Researcher: The target is a TPR repeat-containing protein from Cyanobacteriota.

Its sequence: MDSLFIDSLLEDLKNPEQTVRDQATRKIWHIWFQQKGVHGLSMIERSQKLMDSGEIAEAEALLTELINDQPDFAEAWNRRAFLYYTTGEYSKSLRDCRMVIQINPVHFGALHGLGLCYVAMGEYVEAIRAFHRALEIQPYSQVNQKLILECTFRLN

The starting design, a minibinder of 67 residues: MTEEKKEELLFVKMELRELKGFAAIMLRQAARSGSGRSSSEVEEEAEELFDIAEEEVRRLIEEIEEQ

Predicted complex (target, then binder):
Amino acid sequence: MDSLFIDSLLEDLKNPEQTVRDQATRKIWHIWFQQKGVHGLSMIERSQKLMDSGEIAEAEALLTELINDQPDFAEAWNRRAFLYYTTGEYSKSLRDCRMVIQINPVHFGALHGLGLCYVAMGEYVEAIRAFHRALEIQPYSQVNQKLILECTFRLN
Amino acid sequence: MTEEKKEELLFVKMELRELKGFAAIMLRQAARSGSGRSSSEVEEEAEELFDIAEEEVRRLIEEIEEQ
């Protein structure tokens, strides 16, 4: 994907018009989910179906295999980070979020998830830093704005 | 509905399910860390975050379907 096209979408996330921001968000997600084509997407979808049915060990194994086969597939790491968060394995979730951000520094979903891992671990300064980085990319995110306020309150 | 729209709806649902799940867990843990807030205040804040996320889901789905 042309980096200038991605930069244009990232700039649109800062547009004051919500419809422009929403369209940019959906196009960015399409690019990220499709990074490894139809096969990569089908594996991500299968992992979510396994999680939805309560087959957590199977979902983890599927995502781990996908990561081993394609270690630069950021969304595979991101989905395993979410899985680890839902099982309360916050250190593992945090490590996978960092891998997503290393592969794709503008992955605002992983920056959000990183902040949530820090909140779960009681590290509110680090959480605010992660949410602020996400807000630099998506300044109109109401959820990240409220999470920063909540973490700030918890510091005192 | 086109195949592209189906994929966009899938992506929206996966991302927003993730956001709602994170918000619920985060607020429950914040309540237990001794903020000085009552349990009803924490519950109201959790509900507000859920409402924000649910509104985002509904808005994005409507925009996709109107394309």
């Amino acid at each position: 994907m042309d980096s200038l096209f991605i930069d244009s979408l990232l700039e649109d996330l800062k547009n004051p018009e919500q419809t422009v921001r929403d369209q940019a968000t959906r196009k960015i997600w399409h690019i990220w989910f499709q990074q490894k084509g139809v096969h990569g997407l089908s594996m991500i979808e299968r992992s979510q179906k396994l999680m939805d049915s309560g087959e957590i060990a199977e979902a983890e194994a599927l995502l781990t295999e996908l990561i081993n086969d394609q270690p630069d597939f950021a969304e595979a790491w991101n989905r395993r980070a979410f899985l680890y968060y839902t099982t309360g394995e916050y250190s593992k979730s945090l490590r996978d979020c960092r891998m997503v951000i290393q592969i794709n520094p503008v992955h605002f979903g992983a920056l959000h998830g990183l902040g949530l891992c820090y909140v779960a671990m009681g590290e509110y300064v680090e959480a605010i830093r992660a949410f602020h980085r996400a807000l630099e990319i998506q300044p109109y995110s109401q959820v990240n704005q409220k999470l920063i306020l909540e973490c700030t309150f918890r510091l005192n | 509905m086109t195949e592209e729209k189906k994929e966009e709806l899938l992506f929206v649902k996966m991302e927003l399910r993730e956001l709602k799940g994170f918000a619920a867990i985060m607020l429950r843990q914040a309540a237990r860390s001794g903020s000085g807030r009552s349990s009803s205040e924490v519950e109201e804040e959790a509900e507000e975050l859920f409402d924000i996320a649910e509104e985002e889901v509904r808005r994005l789905i409507e925009e996709i379907e109107e394309q």

What is the site like?

Modeller: It is a helical surface where aromatic side chains lie among charged ones, and the binder meets it with two helices and their connecting loop. All structures here are computed, so every effect on binding is a prediction rather than a measurement.

Researcher: On the binder's first helix, Gln29 hydrogen-bonds to target Tyr90 and rests against Ala120. What does Gln29 to Met do to the interaction?

Modeller: It is predicted to loosen it. The variant has no reliable placement on the target, perhaps because methionine cannot replace the amide's hydrogen bond.

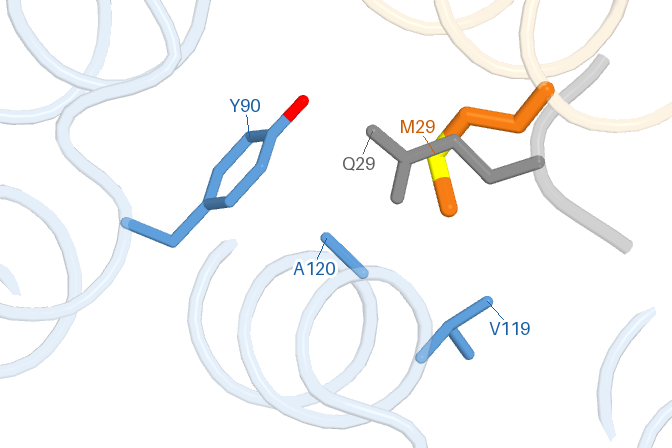
Gln29 to Met, with the old side chain gray, the new one orange, and target Tyr90, Val119 and Ala120 blue. In every panel, a dashed line is a polar contact in that particular model; the text counts only contacts that most of the models share.

Researcher: Phe22, on the same helix, nestles against target Phe82, Tyr85 and Leu116. How does Phe22 to Gln look for binding?

Modeller: Poor; modelled binding deteriorates. No dependable arrangement emerges, but a polar amide is probably a bad substitute for a ring in this hydrophobic patch.

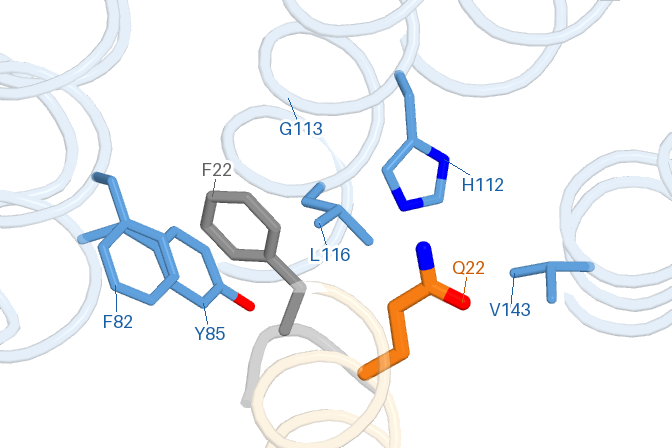
Phe22 to Gln beside target Phe82, Tyr85, His112 and Leu116.

Researcher: Leu60, on the second helix, touches target Asp22 and Trp29. Does the Leu60 to Met variant bind more tightly than the starting design?

Modeller: Yes, it is predicted to, and it becomes the best design so far. Met60 keeps both partners and adds target Thr25 and Arg26, while binder Val12 also reaches Arg26. The longer, flexible side chain likely follows this surface more closely.

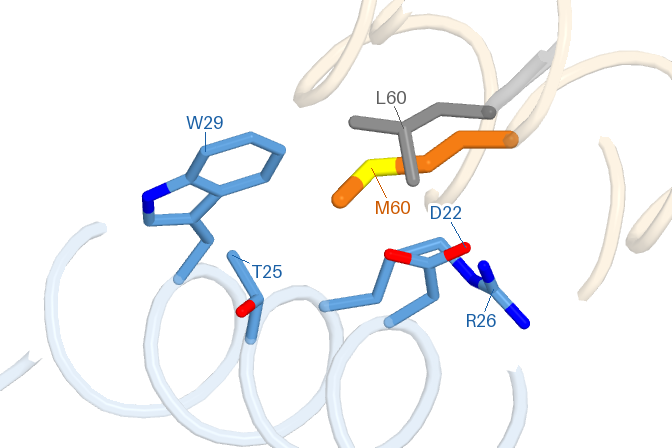
Leu60 to Met among target Asp22, Thr25, Arg26 and Trp29.

Researcher: The next round pairs Met60 to Pro, at that same patch, with Gly21 to Asn, where the first helix grazes target Phe82. Is affinity gained or lost?

Modeller: Predicted affinity falls sharply, and the binder cannot be placed with confidence. Proline probably disrupts the second helix as well as removing methionine's packing, though the two mutations cannot be judged separately.

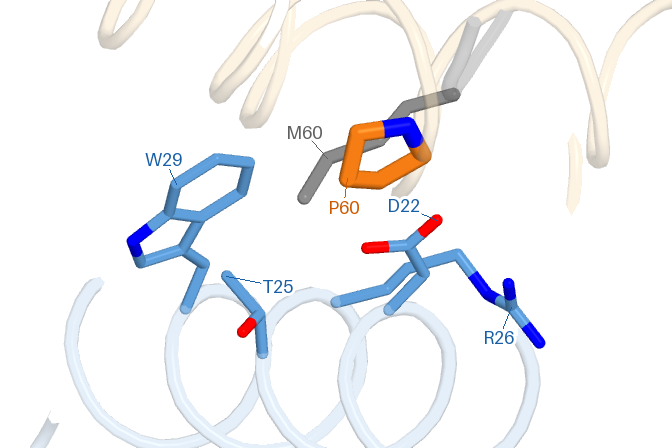
Met60 to Pro beside target Asp22, Thr25, Arg26 and Trp29.

Researcher: Arg59, on the second helix, touches the target's Gln18 and forms a salt bridge with its Asp22. What is the expected outcome of Arg59 to Thr?

Modeller: Probably diminished binding. Threonine only brushes those residues, and seems too short to replace arginine, with no charge to offer the aspartate.

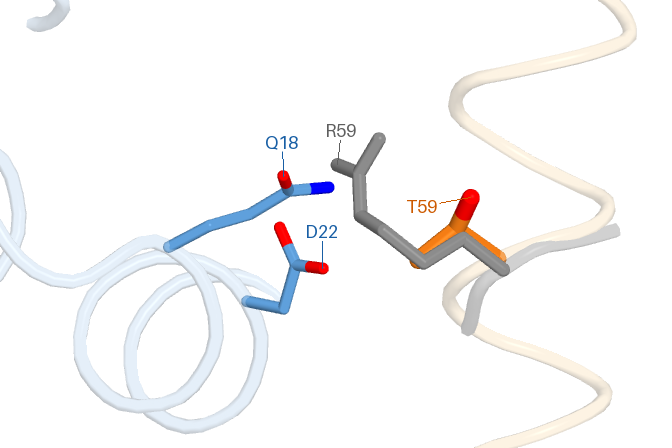
Arg59 to Thr near target Gln18 and Asp22.

Researcher: Glu8, on the first helix, lightly contacts target Arg26, and Leu49, on the second, lies against target Val143 and Lys146. Would Glu8 to Arg with Leu49 to Glu outcompete the best design so far?

Modeller: No, it is predicted to lose by a wide margin, with no trustworthy bound structure. Arg8 may repel target Arg26, and Glu49 may put a charge where nonpolar packing is needed. Either or both could be responsible.

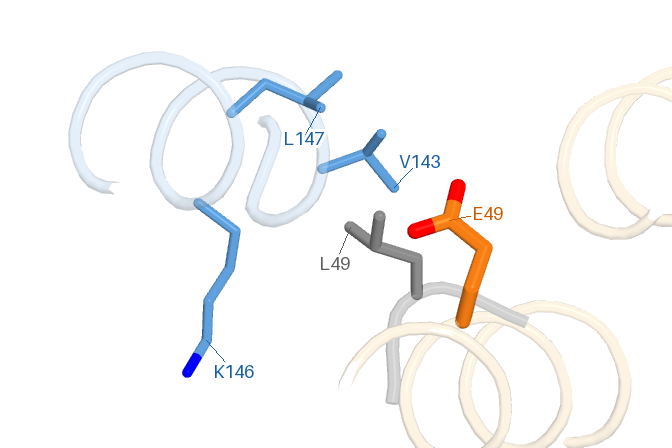
Leu49 to Glu, overlaid on the earlier design's pose, with target Val143, Lys146 and Leu147.

Researcher: Glu18, on the first helix, leans on target Phe82. What does Glu18 to Ile do to the interaction?

Modeller: Nothing notable; the computed interaction holds, and Glu18 stays. Isoleucine touches target Arg79 as well as Phe82, so greasier packing alone apparently brings little here.

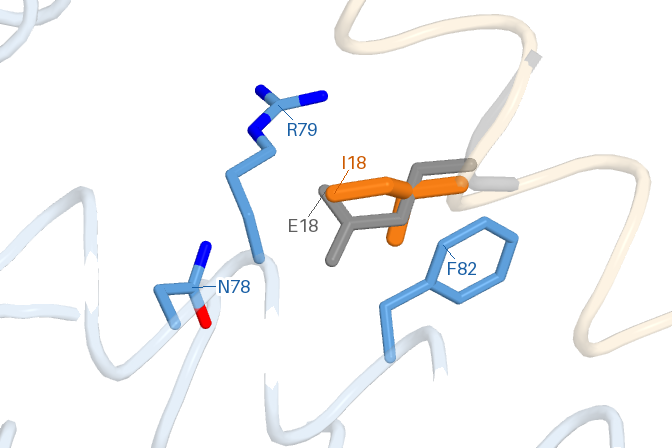
Glu18 to Ile with target Asn78, Arg79 and Phe82.

Researcher: Phe11, also on the first helix, sits against target His30, Phe33 and Leu41. How does Phe11 to Trp look?

Modeller: Unfavorable, with weaker predicted binding. Tryptophan keeps those partners and adds target Gln34, so the contacts do not explain the loss. Its larger ring may fit awkwardly.

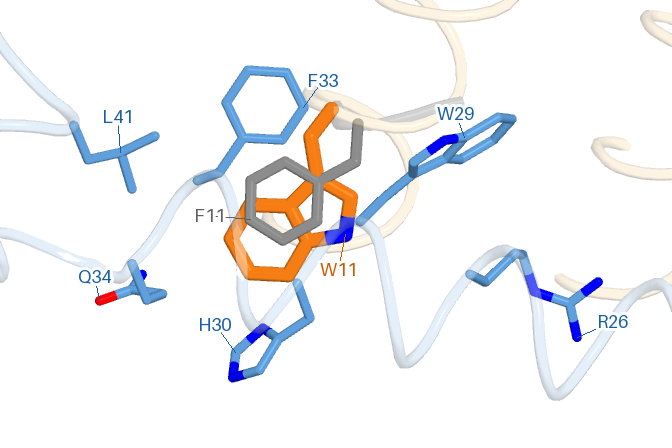
Phe11 to Trp among target His30, Phe33, Gln34 and Leu41.

Researcher: A turn along, Glu15 touches target Trp29 and Phe33 and forms a salt bridge with Arg79, close to the like-charged Glu75. Does Glu15 to Trp, together with Glu18 to Ser beside target Phe82, give tighter binding?

Modeller: No; modelled binding is weaker. Trp15 meets target Trp29 and His112 but gives up Phe33 and the salt bridge, while Ser18 still touches Phe82. Binder Val12, Ile25 and Met26 also lose contacts. The missing charge pair is a plausible cause, though this round does not isolate it.

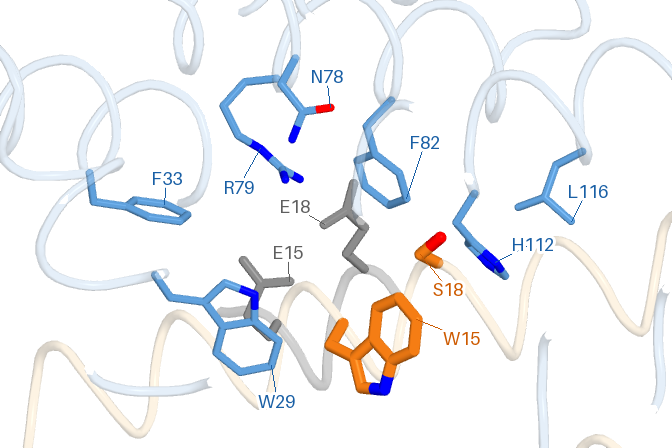
Glu15 to Trp and Glu18 to Ser with target Trp29, Phe33, Arg79, Phe82 and His112.

Researcher: Arg17, on the first helix, lies along target Gln48 and pairs with Asp52. Does Arg17 to Asn gain or lose affinity?

Modeller: Neither; predicted affinity is conserved, and Arg17 stays. Asparagine makes no lasting contact with the target, which suggests this salt bridge contributes little, as is common when water competes for the charges.

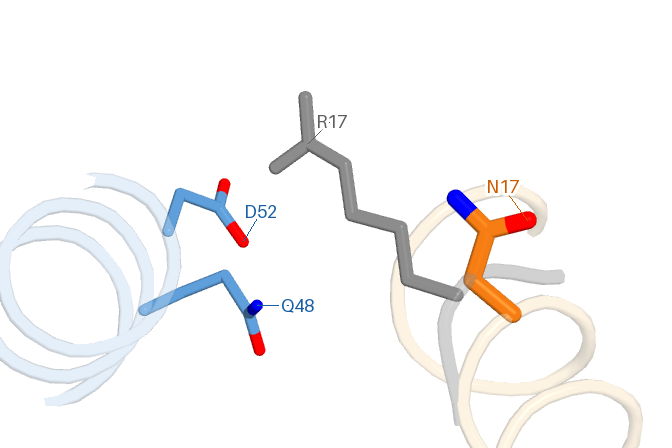
Arg17 to Asn near target Gln48 and Asp52.

Researcher: Back at binder Glu18, against target Phe82, what is expected from Glu18 to Gln?

Modeller: Probably improved binding, and the mutation is carried forward. Glutamine keeps the Phe82 contact and hydrogen-bonds to target Arg79. Since isoleucine makes no difference, the benefit may come from a neutral side chain that can still hydrogen-bond.

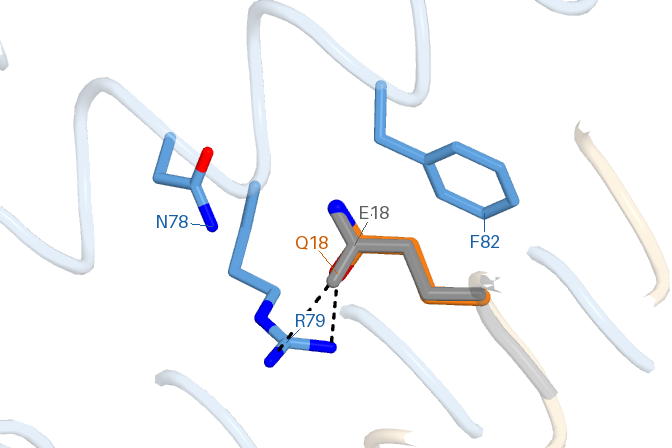
Glu18 to Gln with target Asn78, Arg79 and Phe82.

Researcher: Binder Phe11 now contacts target Trp29, His30, Phe33 and Leu41. Would Phe11 to Ile outcompete the best design so far?

Modeller: Yes, the prediction is that it would, so Ile11 is kept. It touches the same residues, while binder Glu7 gains a hydrogen bond to target His30 and contact with Leu41, and binder Glu8 settles against Arg26. Some contacts go, including the bond from binder Gln18 to target Arg79. With tryptophan worse and isoleucine better, a compact hydrophobic residue seems to seat this helix best.

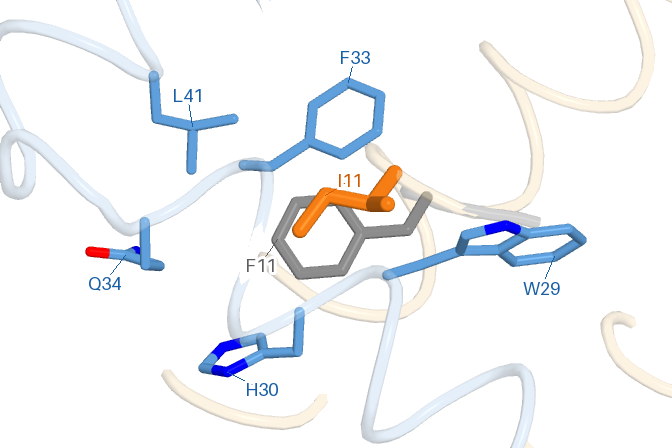
Phe11 to Ile among target Trp29, His30, Phe33 and Leu41.

Researcher: On the first helix, Met14 touches target Phe33, Ile44 and Gln48, and Ile25 touches target Tyr85 and Thr86. What do Met14 to Leu and Ile25 to Val together do to the interaction?

Modeller: They tighten the modelled interaction, and both are carried forward. Leu14 keeps Phe33 and Gln48, and a backbone hydrogen bond links it to target Arg79; Val25 keeps Tyr85. Binder Gln18 now bonds to target Asn78, and binder Phe50 reaches target His112 and Leu116, although Glu7, Glu8 and Ala53 of the binder lose contacts. The shorter side chains may let the binder settle differently, but neither can take sole credit.

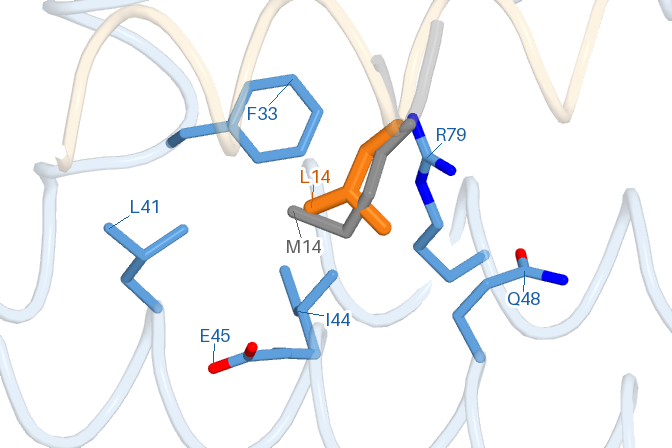
Met14 to Leu with target Phe33, Ile44, Gln48 and Arg79.

Researcher: Leu10, on the first helix, contacts target Leu41 and Glu45, and binder Glu15 still pairs with target Arg79 beside Trp29 and Phe33. How does Leu10 to Tyr with Glu15 to Val look?

Modeller: Poor; computed binding declines. Tyr10 loses Leu41, and Val15 keeps the aromatic contacts without the salt bridge. Binder Gln18 switches from target Asn78 to Arg79. This again hints that Glu15's charge matters, although the tyrosine could share the blame.

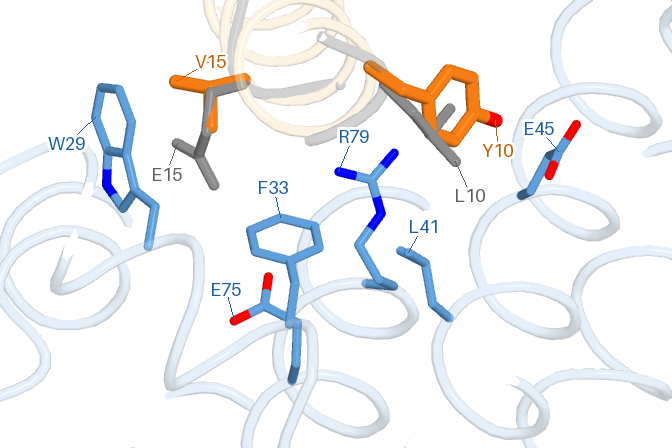
Leu10 to Tyr and Glu15 to Val with target Trp29, Phe33, Leu41, Glu45 and Arg79.

Researcher: Binder Gln29 still meets target Tyr90 and Ala120, while Glu41, on the second helix, has no stable partner on the target. Does Gln29 to Asn with Glu41 to Arg bind more tightly?

Modeller: No, predicted binding is essentially unchanged, and neither is kept. Asn29 preserves the Tyr90 hydrogen bond, which may explain why it seems tolerated where methionine is not. Arg41 gains a backbone hydrogen bond with target Arg154, but Arg37 in the binder's loop loses its salt bridge to target Glu150, so the effects may cancel.

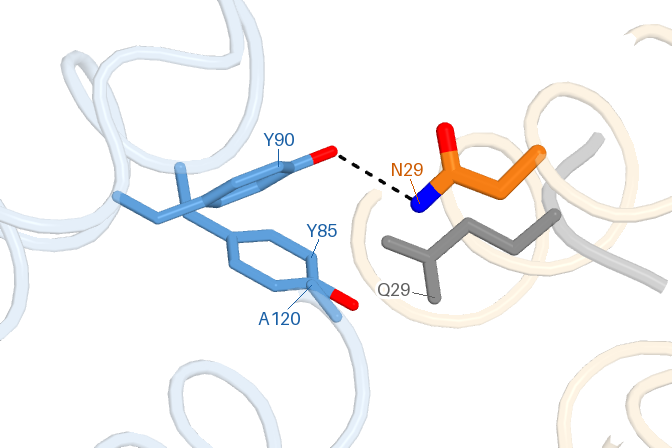
Gln29 to Asn near target Tyr85, Tyr90 and Ala120.

Researcher: Binder Met60 spans target Asp22, Thr25, Arg26 and Trp29. Does Met60 to Ala gain or lose affinity?

Modeller: It is expected to lose affinity. Alanine reaches only Arg26, and binder Phe50 and Ile64 lose contacts too. A methyl group is probably too small to cover the patch.

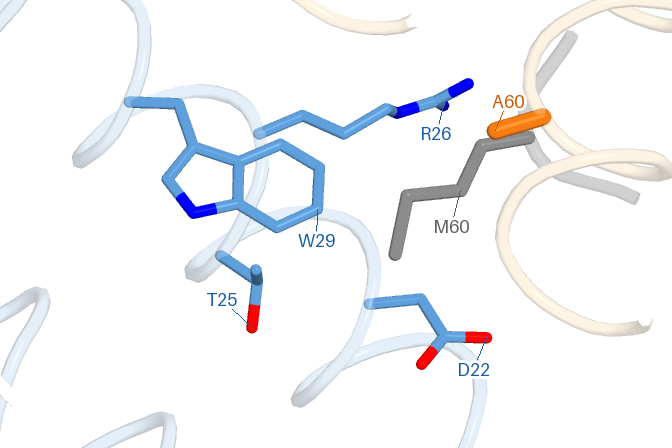
Met60 to Ala among target Asp22, Thr25, Arg26 and Trp29.

Researcher: Glu56, on the second helix, sits near the similarly charged target Asp22. What is the expected outcome of Glu56 to Thr?

Modeller: Probably diminished binding, so Glu56 stays. Thr56 has no persistent target contact, and binder Phe50 leaves target His112, Leu116 and Val143. That distant loss may outweigh both the relief of repulsion and new contacts by binder Val12, Arg17 and Glu48.

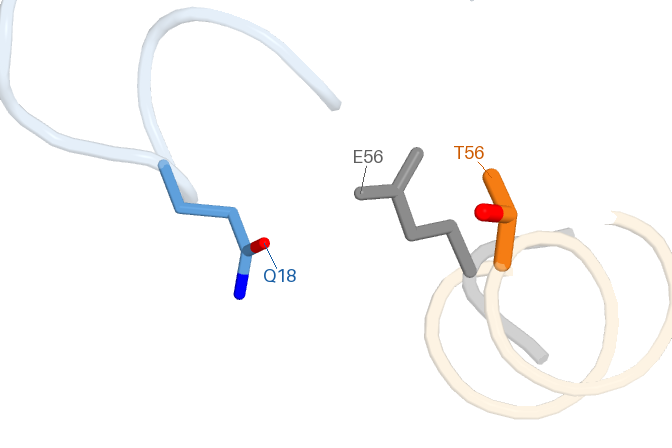
Glu56 to Thr with target Gln18.

Researcher: Which design is best overall?

Modeller: The one combining Phe11 to Ile, Met14 to Leu, Glu18 to Gln, Ile25 to Val and Leu60 to Met. It is predicted to bind far better than the start, with a confidently modelled interface.

Its sequence: MTEEKKEELLIVKLELRQLKGFAAVMLRQAARSGSGRSSSEVEEEAEELFDIAEEEVRRMIEEIEEQ

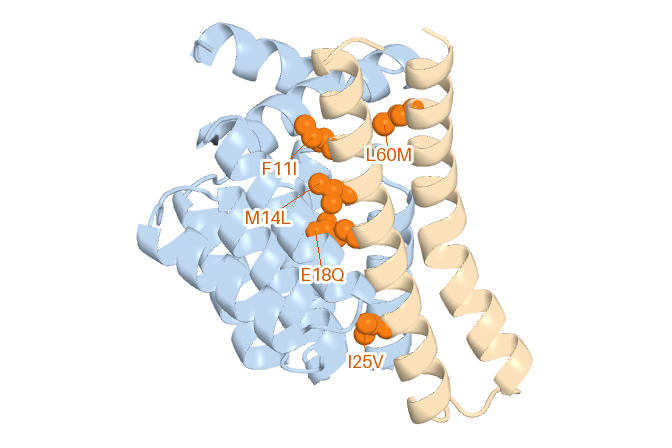
The final complex, with the target pale blue, the binder pale orange and the mutated side chains as orange spheres.

Researcher: What does this target want from a binder?

Modeller: The predictions favor hydrophobic side chains sized to each patch: compact Ile11 against target Trp29, Phe33 and Leu41, aromatic Phe22 against target Phe82 and Tyr85, and long, flexible Met60 across target Thr25, Arg26 and Trp29. Binder Leu14 and Val25 are favored as a pair, and keeping binder Phe50 on target His112 and Leu116 appears useful.

Around that packing, they favor amides at binder positions 18 and 29, facing target Asn78 or Arg79 and Tyr90 respectively. Glu15 is probably worth retaining for target Arg79, though it is never changed alone. Binder Glu56 and Arg59 are both preferred to threonine, even though Arg59 makes no steady contact in the final complex.

The predictions argue against extra bulk at binder position 11, a polar replacement for Phe22 and a small residue at 60. Less certainly, because the mutations come in pairs, they also disfavor proline in the second helix, a positive charge at 8 and a negative one at 49.